# Nanobody variants against thymidylate kinase, one question at a time

The target is thymidylate kinase, the enzyme that passes a phosphate from ATP to dTMP on the way to making DNA building blocks. The binder is a nanobody, a single antibody domain that grips mainly through three loops, CDR1, CDR2 and CDR3. Every structure here is modelled, and whether a mutation raises, lowers or leaves binding unchanged is judged by computation, not experiment.

Target, thymidylate kinase: MASRRGALIVLEGVDRAGKTTQGLKLVTALCASGHRAELLRFPERSTEIGKLLNSYLEKKTELEDHSVHLLFSANRWEQVPLIKAKLNQGVTLVLDRYAFSGVAFTGAKENFSLDWCKQPDVGLPKPDLILFLQLQLLDAAARGEFGLERYETGTFQKQVLLCFQQLMEEKNLNWKVVDASKSIEEVHKEIRAHSEDAIRNAAQRPLGELWK

Starting nanobody, the first baseline: EVQLVESGGGLVQPGGSLRLSCAASGVTFSNADMGWFRQAPGKGREFVATHESLYLGGRTNYADSVKGRFTISRDNAGNSVYLQMNSLRAEDTAVYYCLFEYESVLRHGAGLDYWGQGTQVTVSS

Here is the predicted structure of the unmutated complex.
């Protein structure tokens, strides 16, 4: 019996690392080869929660750290009915960031445990593939145009990377680390190969629940 | 408010050239990545070219379909991005969108991306 559900594929990274470019290239290539595929981005900025988060990201409003963490999680949860419906229709979804960003960036702050950060996202649709696009943080620091912001950003990025590394220790999640310093086409080919494999494997099993 | 304004599109014969421009207003982004994407009728938006910020090394990247024909550049202030398109082909016909993107790492790493409204490029004899 032929598979029905699409795969849930997540792109993660400490910084941009070409995720927008790679996400769009992946969706285009999957569709050109006969798959149904769509790109979603988190935060989803079109909802009321998303508008508040966008204002926070643009520094137009301040939010307390626990509150903002929970709002990012709520923003993911409000998309769950859409995600499940699309996957059940055979549409593969490529997500530009997901729960792992939420956990890693809050967990990198002082006085936050990784376990507490994970709890609001327990039960979300479980990804079939998580692609971590990695650039060397030293190269990013050398590229800085401003001393103080570069120093603060680089220090925090190291903490975020450590949080992602802890999350990647969970062997029941299908993490793949991709060297994003390669050319766009080389990165795309690797991402596409992993994605095709994930689509095939997703057809063989039901959609799981994250961190259960 | 940030606004992106594209210009330079139009009708051109195969083998011709066009130069697209995209200017940001409302804010200056010295550390932004800038790029061009395009969307042909009935297709998804596809990557054309990017110019990374100095924060990410200042690299330029091109889709295979345009390498050697298109050149991306940006001004010194980082507010404008350009796409020089040479040796145009019928398959280059699309709406071209510029993208400015930066990420506030200290605010949960979520990206701030801004897209232009698009400019039509039509290559036909």
């Amino acid at each position: 019996m032929a598979s029905r559900r699409g795969a849930l594929i997540v792109l993660e990274g400490v910084d941009r690392a070409g995720k927008t470019t790679q996400g769009l290239k992946l969706v285009t290539a999957l569709c050109a080869s006969g798959h149904r595929a769509e790109l979603l981005r988190f935060p989803e900025r079109s909802t009321e929660i998303g508008k508040l988060l966008n204002s926070y990201l643009e520094k137009k409003t301040e939010l307390e750290d626990h509150s903002v963490h929970l709002l990012f999680s709520a923003n993911r949860w409000e998309q769950v009915p859409l995600i499940k419906a699309k996957l059940n229709q055979g549409v593969t979804l490529v997500l530009d960031r997901y729960a792992f960003s939420g956990v890693a960036f809050t967990g990198a702050k002082e006085n936050f445990s990784l376990d507490w950060c994970k709890q609001p996202d327990v039960g979300l649709p479980k990804p079939d593939l998580i692609l971590f696009l990695q650039l060397q943080l030293l190269d990013a620091a050398a590229r800085g145009e401003f001393g103080l912001e570069r120093y603060e950003t680089g220090t925090f990025q190291k903490q975020v990377l450590l949080c992602f590394q802890q999350l990647m220790e969970e062997k029941n999640l299908n993490w793949k680390v991709v060297d994003a310093s390669k050319s766009i086409e080389e990165v795309h080919k690797e991402i596409r190969a992993h994605s095709e494999d994930a689509i095939r494997n997703a057809a063989q099993r039901p959609l799981g629940e994250l961190w259960k | 408010e940030v606004q992106l304004v594209e210009s330079g599109g139009g009708l051109v014969q195969p083998g011709g050239s066009l130069r697209l421009s995209c200017a940001a207003s409302g804010v200056t982004f010295s550390n932004a990545d800038m790029g061009w994407f395009r969307q042909a009728p009935g297709k998804g938006r596809e990557f054309v070219a990017t110019h990374e910020s100095l924060y990410l090394g200042g690299r330029t990247n091109y889709a295979d379909s345009v390498k050697g024909r298109f050149t991306i550049s940006r001004d010194n202030a980082g507010n404008s991005v350009y796409l020089q398109m040479n040796s145009l082909r019928a398959e280059d016909t699309a709406v071209y969108y510029c993208l400015f993107e930066y990420e506030s790492v200290l605010r949960h790493g979520a990206g701030l991306d801004y897209w232009g409204q698009g400019t039509q490029v039509t290559v036909s004899s």

Residues are counted sequentially along each chain, not by an antibody numbering scheme.

The site on the target mixes charge with grease. Target residues R16, R41, R45, K59 and R97 offer positive charge, while D15, E58 and E62 offer negative charge. Between them lie greasy surfaces, including P43, L57, F72 and F156. In the starting model, binder D33 in CDR1 pairs with target R16. In CDR3, E103 pairs with R97, R107 with E62, and D113 with R41 and R45, while A110 and L112 rest against L57. Framework residues F37, F47 and W115 add contacts around target T21, L24, K25 and I184.

Each variant below is compared with the baseline, the best design so far, and replaces it only if binding is predicted to improve.

## S30R + L56M + L112D

Q: In CDR3, L112 packs against target L57 and E58. L56 in CDR2 only grazes D15 and R143, and S30 in CDR1 has no lasting contact. What happens with S30R + L56M + L112D?

A: The combination is predicted to impair binding severely, so the baseline stays. The model gives no reliable placement, and so no new contacts to read. One plausible factor is L112D, which puts a charge where a greasy side chain met L57, but the three mutations are not separated.

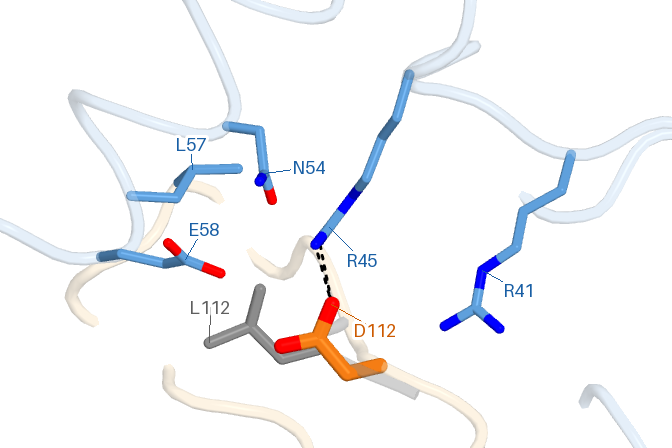
Close-up of L112D with target residues R41, R45, N54, L57 and E58; the old side chain is gray, the new one orange and the target blue. Here and below, any dashes link polar atoms that lie close in one sampled model; the text counts only contacts that most of the models share.

## D33G + E103Q + A110L

Q: Binder D33 forms a salt bridge with target R16, E103 forms one with R97 and touches D15, and A110 sits against P43 and L57. How does D33G + E103Q + A110L fare?

A: Binding is again predicted to be greatly impaired, and the baseline is kept. No dependable pose emerges. D33G and E103Q both remove negative charge facing target arginines, which may contribute, though the share of each mutation is unknown.

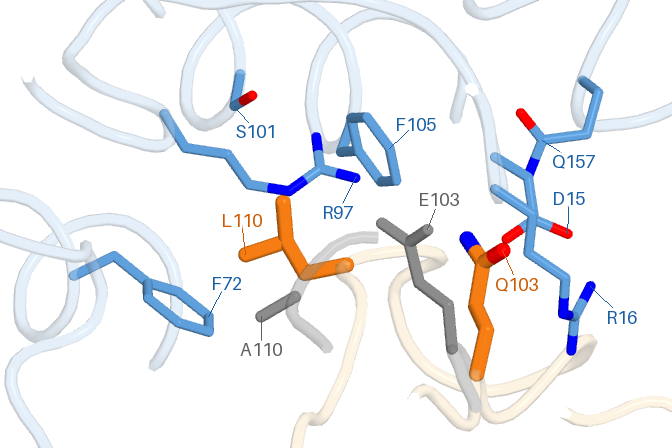
Close-up of A110L and E103Q with target residues D15, R16, F72, R97, S101, F105 and Q157.

## L112Y

Q: L112 returns, this time alone, with its packing on target L57 and E58. Can a large aromatic ring with a hydroxyl, L112Y, take its place?

A: This single mutation is predicted to impair binding by a wide margin; the baseline does not change. The new ring cannot be placed with confidence. Tyrosine is bulkier than leucine, so a poor fit beside L57 is a reasonable inference.

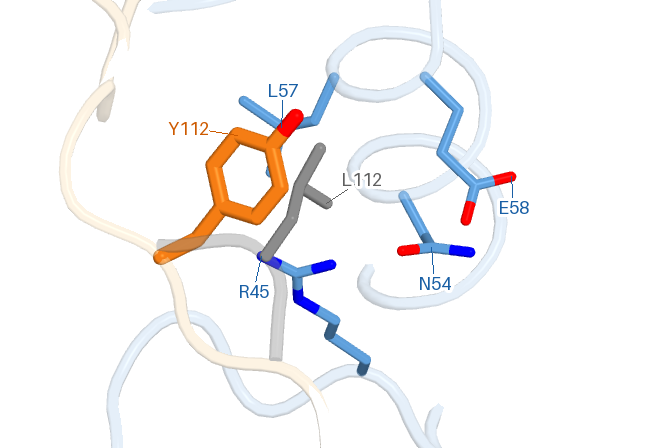
Close-up of L112Y with target residues R45, N54, L57 and E58.

## L112Q

Q: What if the same leucine, still touching target L57 and E58, becomes a polar but uncharged side chain through L112Q?

A: L112Q is predicted to impair binding just as seriously, and the baseline holds. The model again settles on no trustworthy arrangement. Glutamine is close to leucine in size but polar, which probably suits the greasy face of L57 poorly.

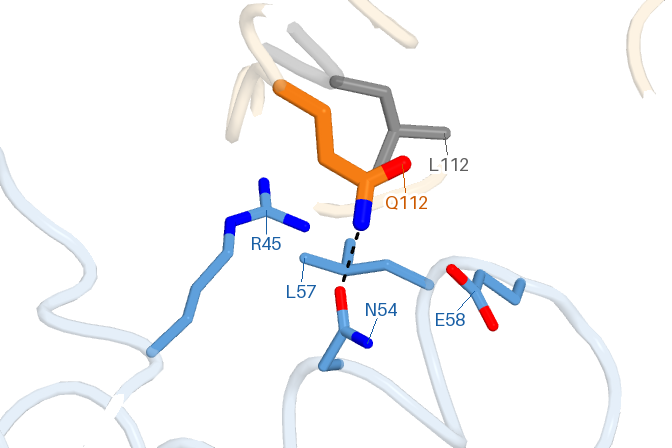
Close-up of L112Q with target residues R45, N54, L57 and E58.

## R107Q + H108Y + A110V

Q: R107 pairs with target E62, packs on Y56, L57 and K59, and hydrogen-bonds to the backbone of Y56 and T61. H108 touches V68, F72 and T106, with hydrogen bonds to T106 and K109. A110 rests on P43 and L57. What does R107Q + H108Y + A110V do?

A: It is predicted to impair binding heavily, leaving the baseline in place. With no firm pose, the new contacts are unknown. R107Q gives up the positive charge that met E62, a likely cost, but the trio cannot be untangled.

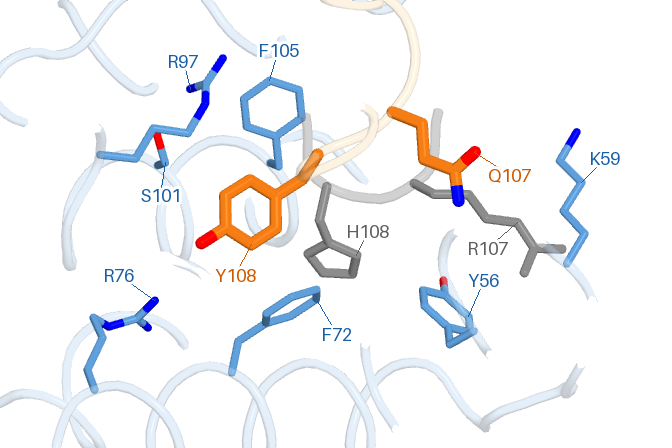
Close-up of H108Y and R107Q with target residues Y56, K59, F72, R76, R97, S101 and F105.

## G58S

Q: G58 lies in CDR2 without lasting contact to the target. Does adding a small hydroxyl-bearing side chain, G58S, matter?

A: G58S is predicted to improve binding and becomes the new baseline. Yet S58 makes no lasting target contact either, so the contacts do not explain the gain. An effect on the loop itself is possible but not shown.

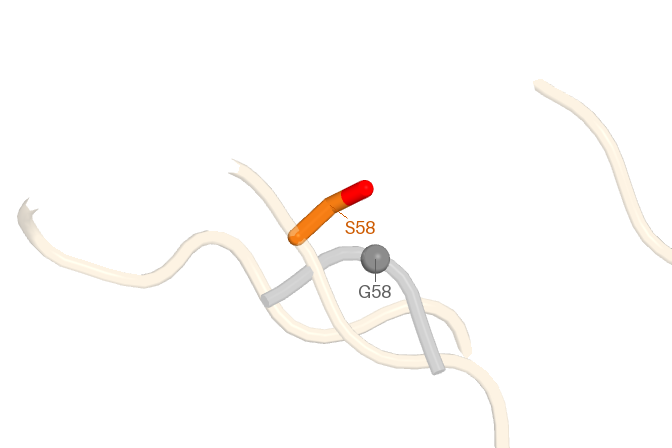
Close-up of G58S, with no target residue near enough to be drawn.

## E52P

Q: With S58 in place, E52 in CDR2 makes only slight contact with target G18. What follows from E52P?

A: Binding is predicted to be impaired, and the G58S baseline remains. P52 has no lasting target contact, and losses appear elsewhere: D33 loses its salt bridge with R16, E101 its packing on R16, and D113 a backbone hydrogen bond to R45. Proline is rigid, so a disturbed loop is a fair guess.

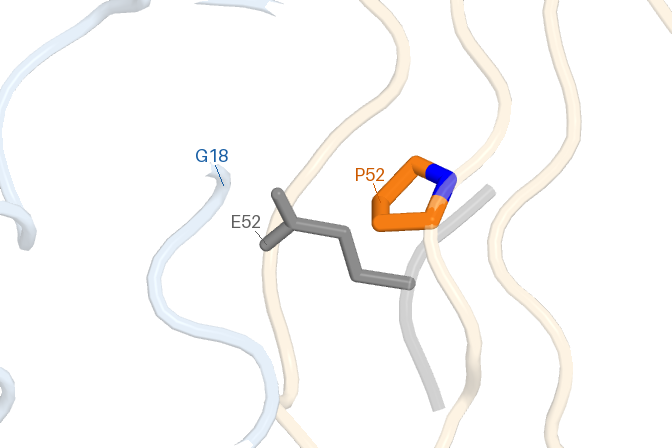
Close-up of E52P with target residue G18.

## L56T + S104Y + H108Y

Q: In this baseline L56 packs on target L138, S104 lightly meets L57 and K59, and H108 packs on H69, F72 and T106 while hydrogen-bonding to T106. Can L56T + S104Y + H108Y do better?

A: No; the variant is predicted to impair binding drastically and is not carried forward. Its pose is too uncertain to interpret. Two added tyrosines bring considerable bulk into CDR3, perhaps more than the site accepts, but no single mutation can be blamed.

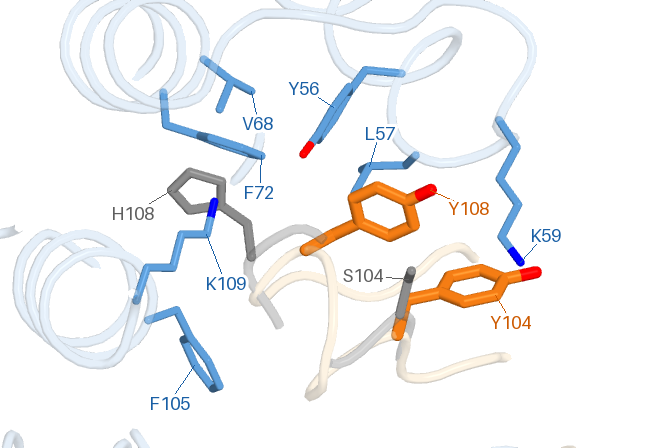
Close-up of H108Y and S104Y with target residues Y56, L57, K59, V68, F72, F105 and K109.

## L99W + E101D + G111S

Q: Three CDR3 positions change together. L99 skims target T20; E101 packs on R16 and hydrogen-bonds to T20, but lies near the like-charged D96; G111 lightly meets R45 and L57. What is the effect of L99W + E101D + G111S?

A: This set is predicted to improve binding and becomes the new baseline. W99 now packs on T20, D101 keeps its packing on R16 without the nearby like charge, and S111 lightly meets K19, R41, P43 and R97. Some contacts of F47, E103 and V105 disappear. The larger surface of tryptophan may help, though the gain belongs to the set.

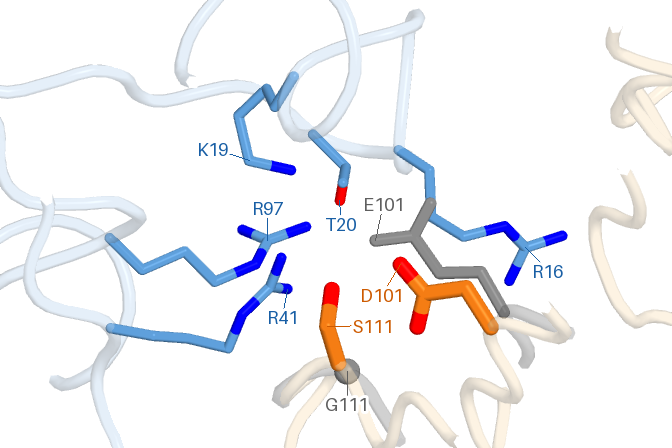
Close-up of E101D and G111S with target residues R16, K19, T20, R41 and R97.

## Y102R

Q: Y102 in CDR3 lightly touches target R16 and K59, both positively charged. What happens when it becomes positive too, as Y102R?

A: Y102R is predicted to impair binding, so the baseline stays. R102 holds no lasting target contact. D33 loses its packing and salt bridge with R16, outweighing new packing by F47 on K25 and D64 on E185. Repulsion between like charges is the likely reason.

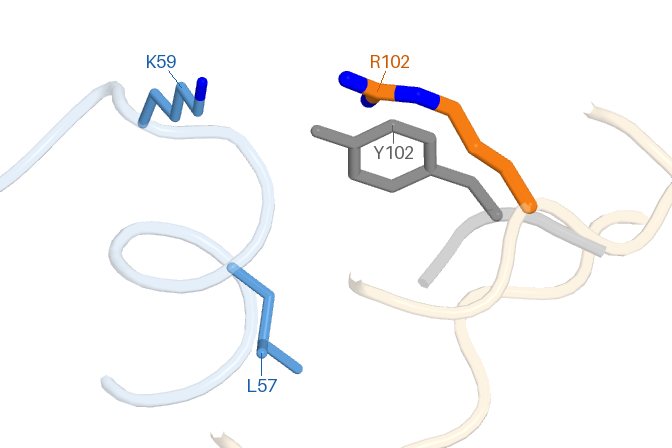
Close-up of Y102R with target residues L57 and K59.

## D33E

Q: D33 pairs with target R16 across a salt bridge. Does the same charge on a longer side chain, D33E, serve as well?

A: Binding is predicted to be strongly impaired, and aspartate is retained. E33 only grazes R16, and the salt bridge is gone. S53 also loses a backbone hydrogen bond to R16, and R59 one to the backbone of A180. The extra length probably fits this spot badly.

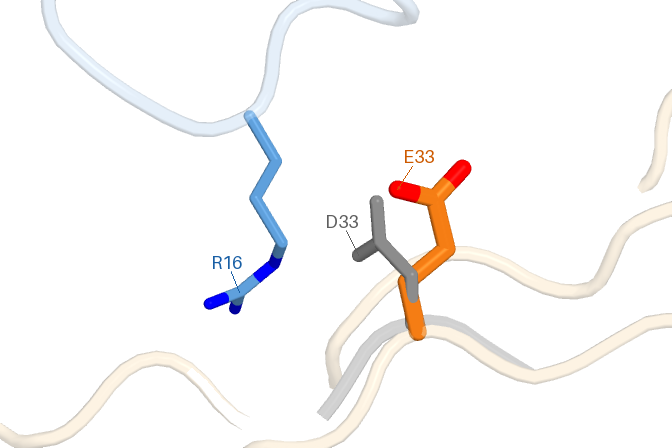
Close-up of D33E with target residue R16.

## L54A

Q: L54 in CDR2 has a slight contact with target L135. What does trimming it to L54A do?

A: L54A is predicted to impair binding, and the baseline is unchanged. A54 merely brushes R150. Y55, L56 and D64 gain packing, but S53 and R59 lose hydrogen bonds and D101 loses its packing on R16. Alanine offers less greasy surface, which may be part of the cost.

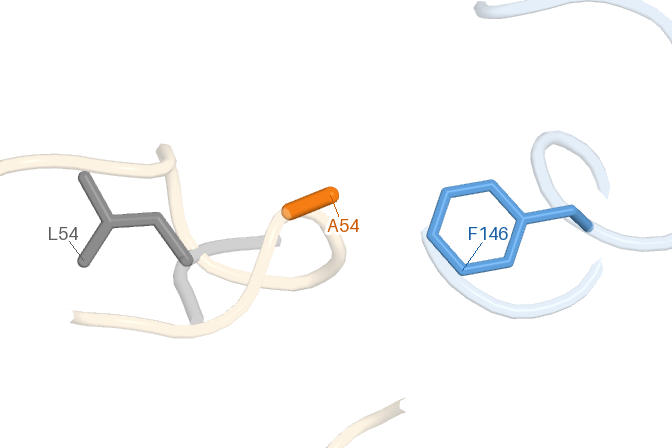
Close-up of L54A with target residue F146, the old binder laid onto the new pose.

## A110I

Q: A110 packs on target P43, L57 and F72. Now tested alone, can it grow into the branched, greasy A110I?

A: A110I is predicted to impair binding severely, so alanine stays. I110 still packs on L57 and F72 but no longer on P43. More grease does not pay here, and crowding by the larger side chain is the likely cause.

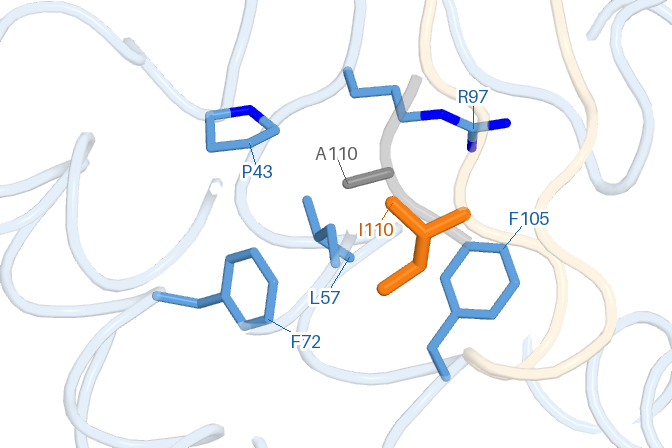
Close-up of A110I with target residues P43, L57, F72, R97 and F105.

## Y102S + L112F + Y114D

Q: Y102 lightly touches target R16 and K59, L112 packs on L57 and E58, and Y114 hydrogen-bonds to E58. How does Y102S + L112F + Y114D perform?

A: The trio is predicted to impair binding markedly, and the baseline survives. No new contacts can be trusted. Y114D places a negative charge near the negative E58, a plausible problem, although the three effects remain mixed.

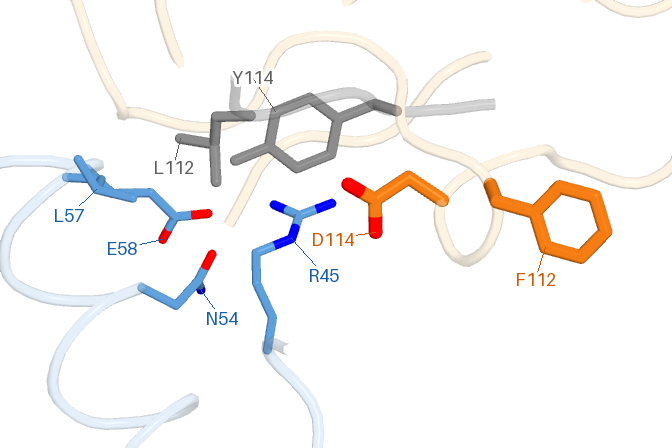
Close-up of L112F and Y114D with target residues R45, N54, L57 and E58, the variant laid onto the earlier design's pose.

## S104D + V105Y + G109P

Q: S104 has no lasting contact, V105 packs on target Q157, and G109 makes a backbone hydrogen bond to R97. What does S104D + V105Y + G109P bring?

A: Binding is predicted to be impaired by a large margin, with no change of baseline. Even so, D104 gains a salt bridge with K59, Y105 packs on D15, and P109 keeps the bond to R97 while packing on F105. F37 and A110 each lose a contact. The listed contacts do not account for so large a drop.

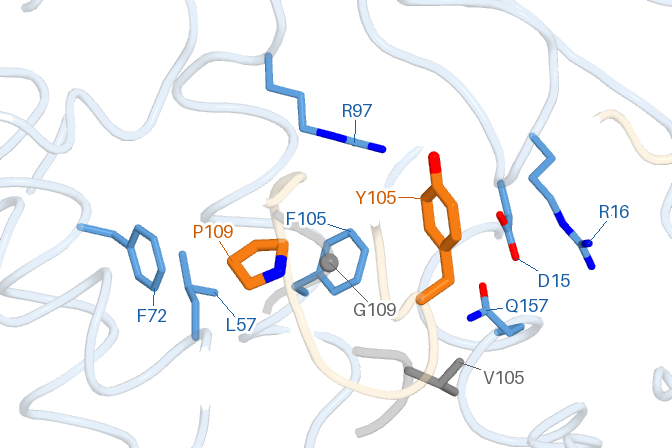
Close-up of V105Y and G109P with target residues D15, R16, L57, F72, R97, F105 and Q157.

## S104D + V105P + H108A

Q: S104D comes back with different partners. V105 still packs on target Q157, and H108 packs on Y56 and F72. What about S104D + V105P + H108A?

A: This combination is predicted to improve binding and is the new baseline. D104 packs on K59 and forms a salt bridge with it, P105 packs on T153, and A108 keeps only F72. L106 gains packing on F156. Opposite charges at D104 and K59 probably help, but the three mutations share the credit.

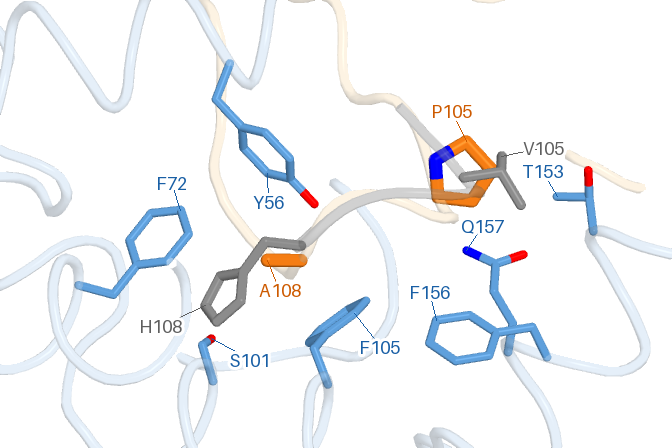
Close-up of H108A and V105P with target residues Y56, F72, S101, F105, T153, F156 and Q157.

## R59V + G109F + D113Q

Q: R59 hydrogen-bonds to the backbone of target A180, G109 lightly meets R97, S101 and F105, and D113 forms salt bridges with R41 and R45. What is the result of R59V + G109F + D113Q?

A: It is predicted to impair binding profoundly, and the baseline is kept. The pose shifts. V59 packs on I184 and F109 on R97, F105 and F164, but Q113 only skims R41 and R45, and D33 loses R16. Losing the negative charge at D113 is a likely cost, not an isolated one.

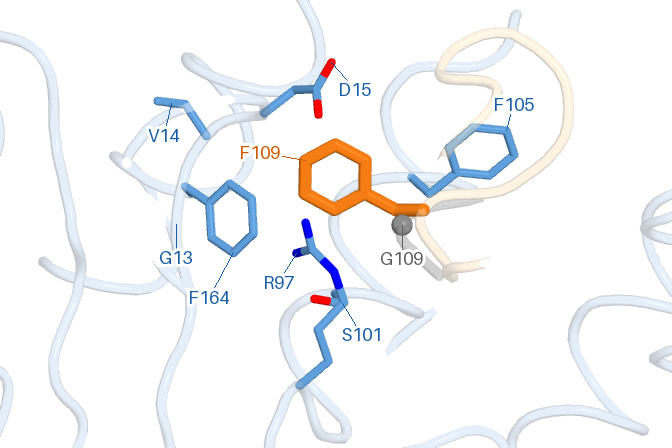
Close-up of G109F with target residues G13, V14, D15, R97, S101, F105 and F164.

## Y102F

Q: Y102 lightly touches target R16, L57 and K59. What changes if the ring stays and only the hydroxyl goes, as in Y102F?

A: Y102F is predicted to improve binding and is carried forward. F102 itself only brushes R16. Elsewhere, E103 gains a backbone hydrogen bond to R16, P105 shifts its packing from T153 to D15, and S111 hydrogen-bonds to the backbone of F42, while L106 loses F156. A less polar ring may suit the spot, but its own contacts explain little.

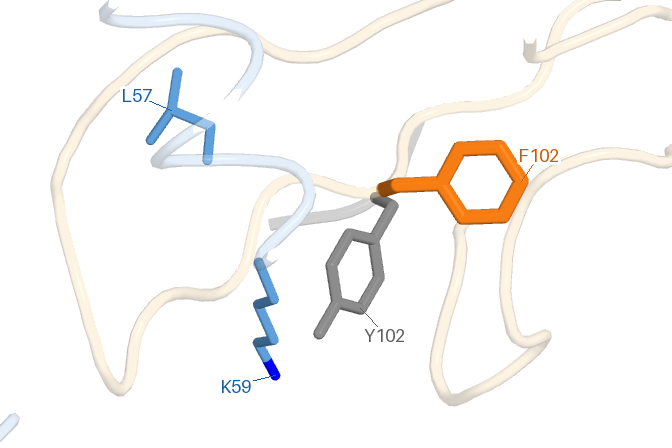
Close-up of Y102F with target residues L57 and K59.

## The overall best design

The best design is the last baseline, carrying G58S + L99W + E101D + Y102F + S104D + V105P + H108A + G111S. It is predicted to improve binding greatly over the starting nanobody.

Final nanobody: EVQLVESGGGLVQPGGSLRLSCAASGVTFSNADMGWFRQAPGKGREFVATHESLYLGSRTNYADSVKGRFTISRDNAGNSVYLQMNSLRAEDTAVYYCWFDFEDPLRAGASLDYWGQGTQVTVSS

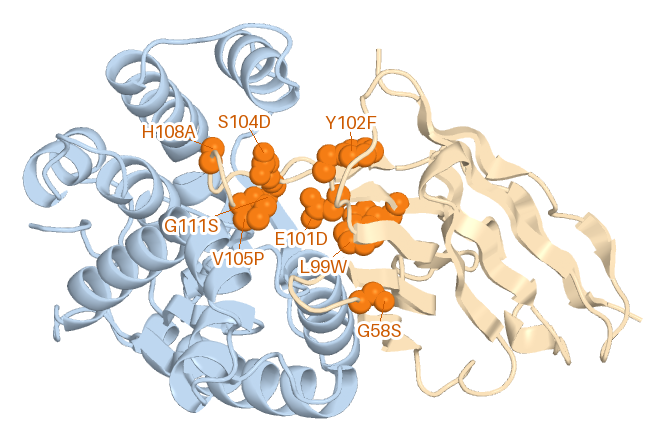
The whole final complex, with the target pale blue, the binder pale orange and the side chains that differ from the start shown as orange spheres.

## What this target wants from a binder

Q: Which positions carry the interface, and what should each one hold?

A: The predictions favor matching the target's charges precisely. Aspartate at 33 suits target R16, and neither the longer glutamate nor a group including glycine holds up. The models also favor acids at 103 and 113, facing R97 and at R41 and R45, and arginine at 107, facing E62, though these three were changed only within groups. Aspartate at 104 can reach K59, but that salt bridge appears in both a losing and a winning combination, so it is not enough alone.

Greasy contacts need the right size. Leucine at 112 is favored against L57: aspartate, glutamine, tyrosine and phenylalanine all fail there, the first and last only in groups. Alanine at 110 is favored beside P43, L57 and F72; isoleucine fails alone, and leucine and valine fail in groups. Leucine at 54 is preferred to alanine. At 102, an aromatic ring without a hydroxyl is favored, and added positive charge is best avoided near R16 and K59.

Other lessons are looser. Tryptophan at 99, aspartate at 101 and serine at 111 succeed together, as do proline at 105 and alanine at 108 alongside D104. Tyrosine at 105 or 108 appears only in losing groups, as do proline and phenylalanine at 109. Serine at 58 helps without touching the target, while proline at 52 is disfavored. Overall, the predictions favor well-placed charges and compact, close-fitting CDR3 side chains over simply adding bulk.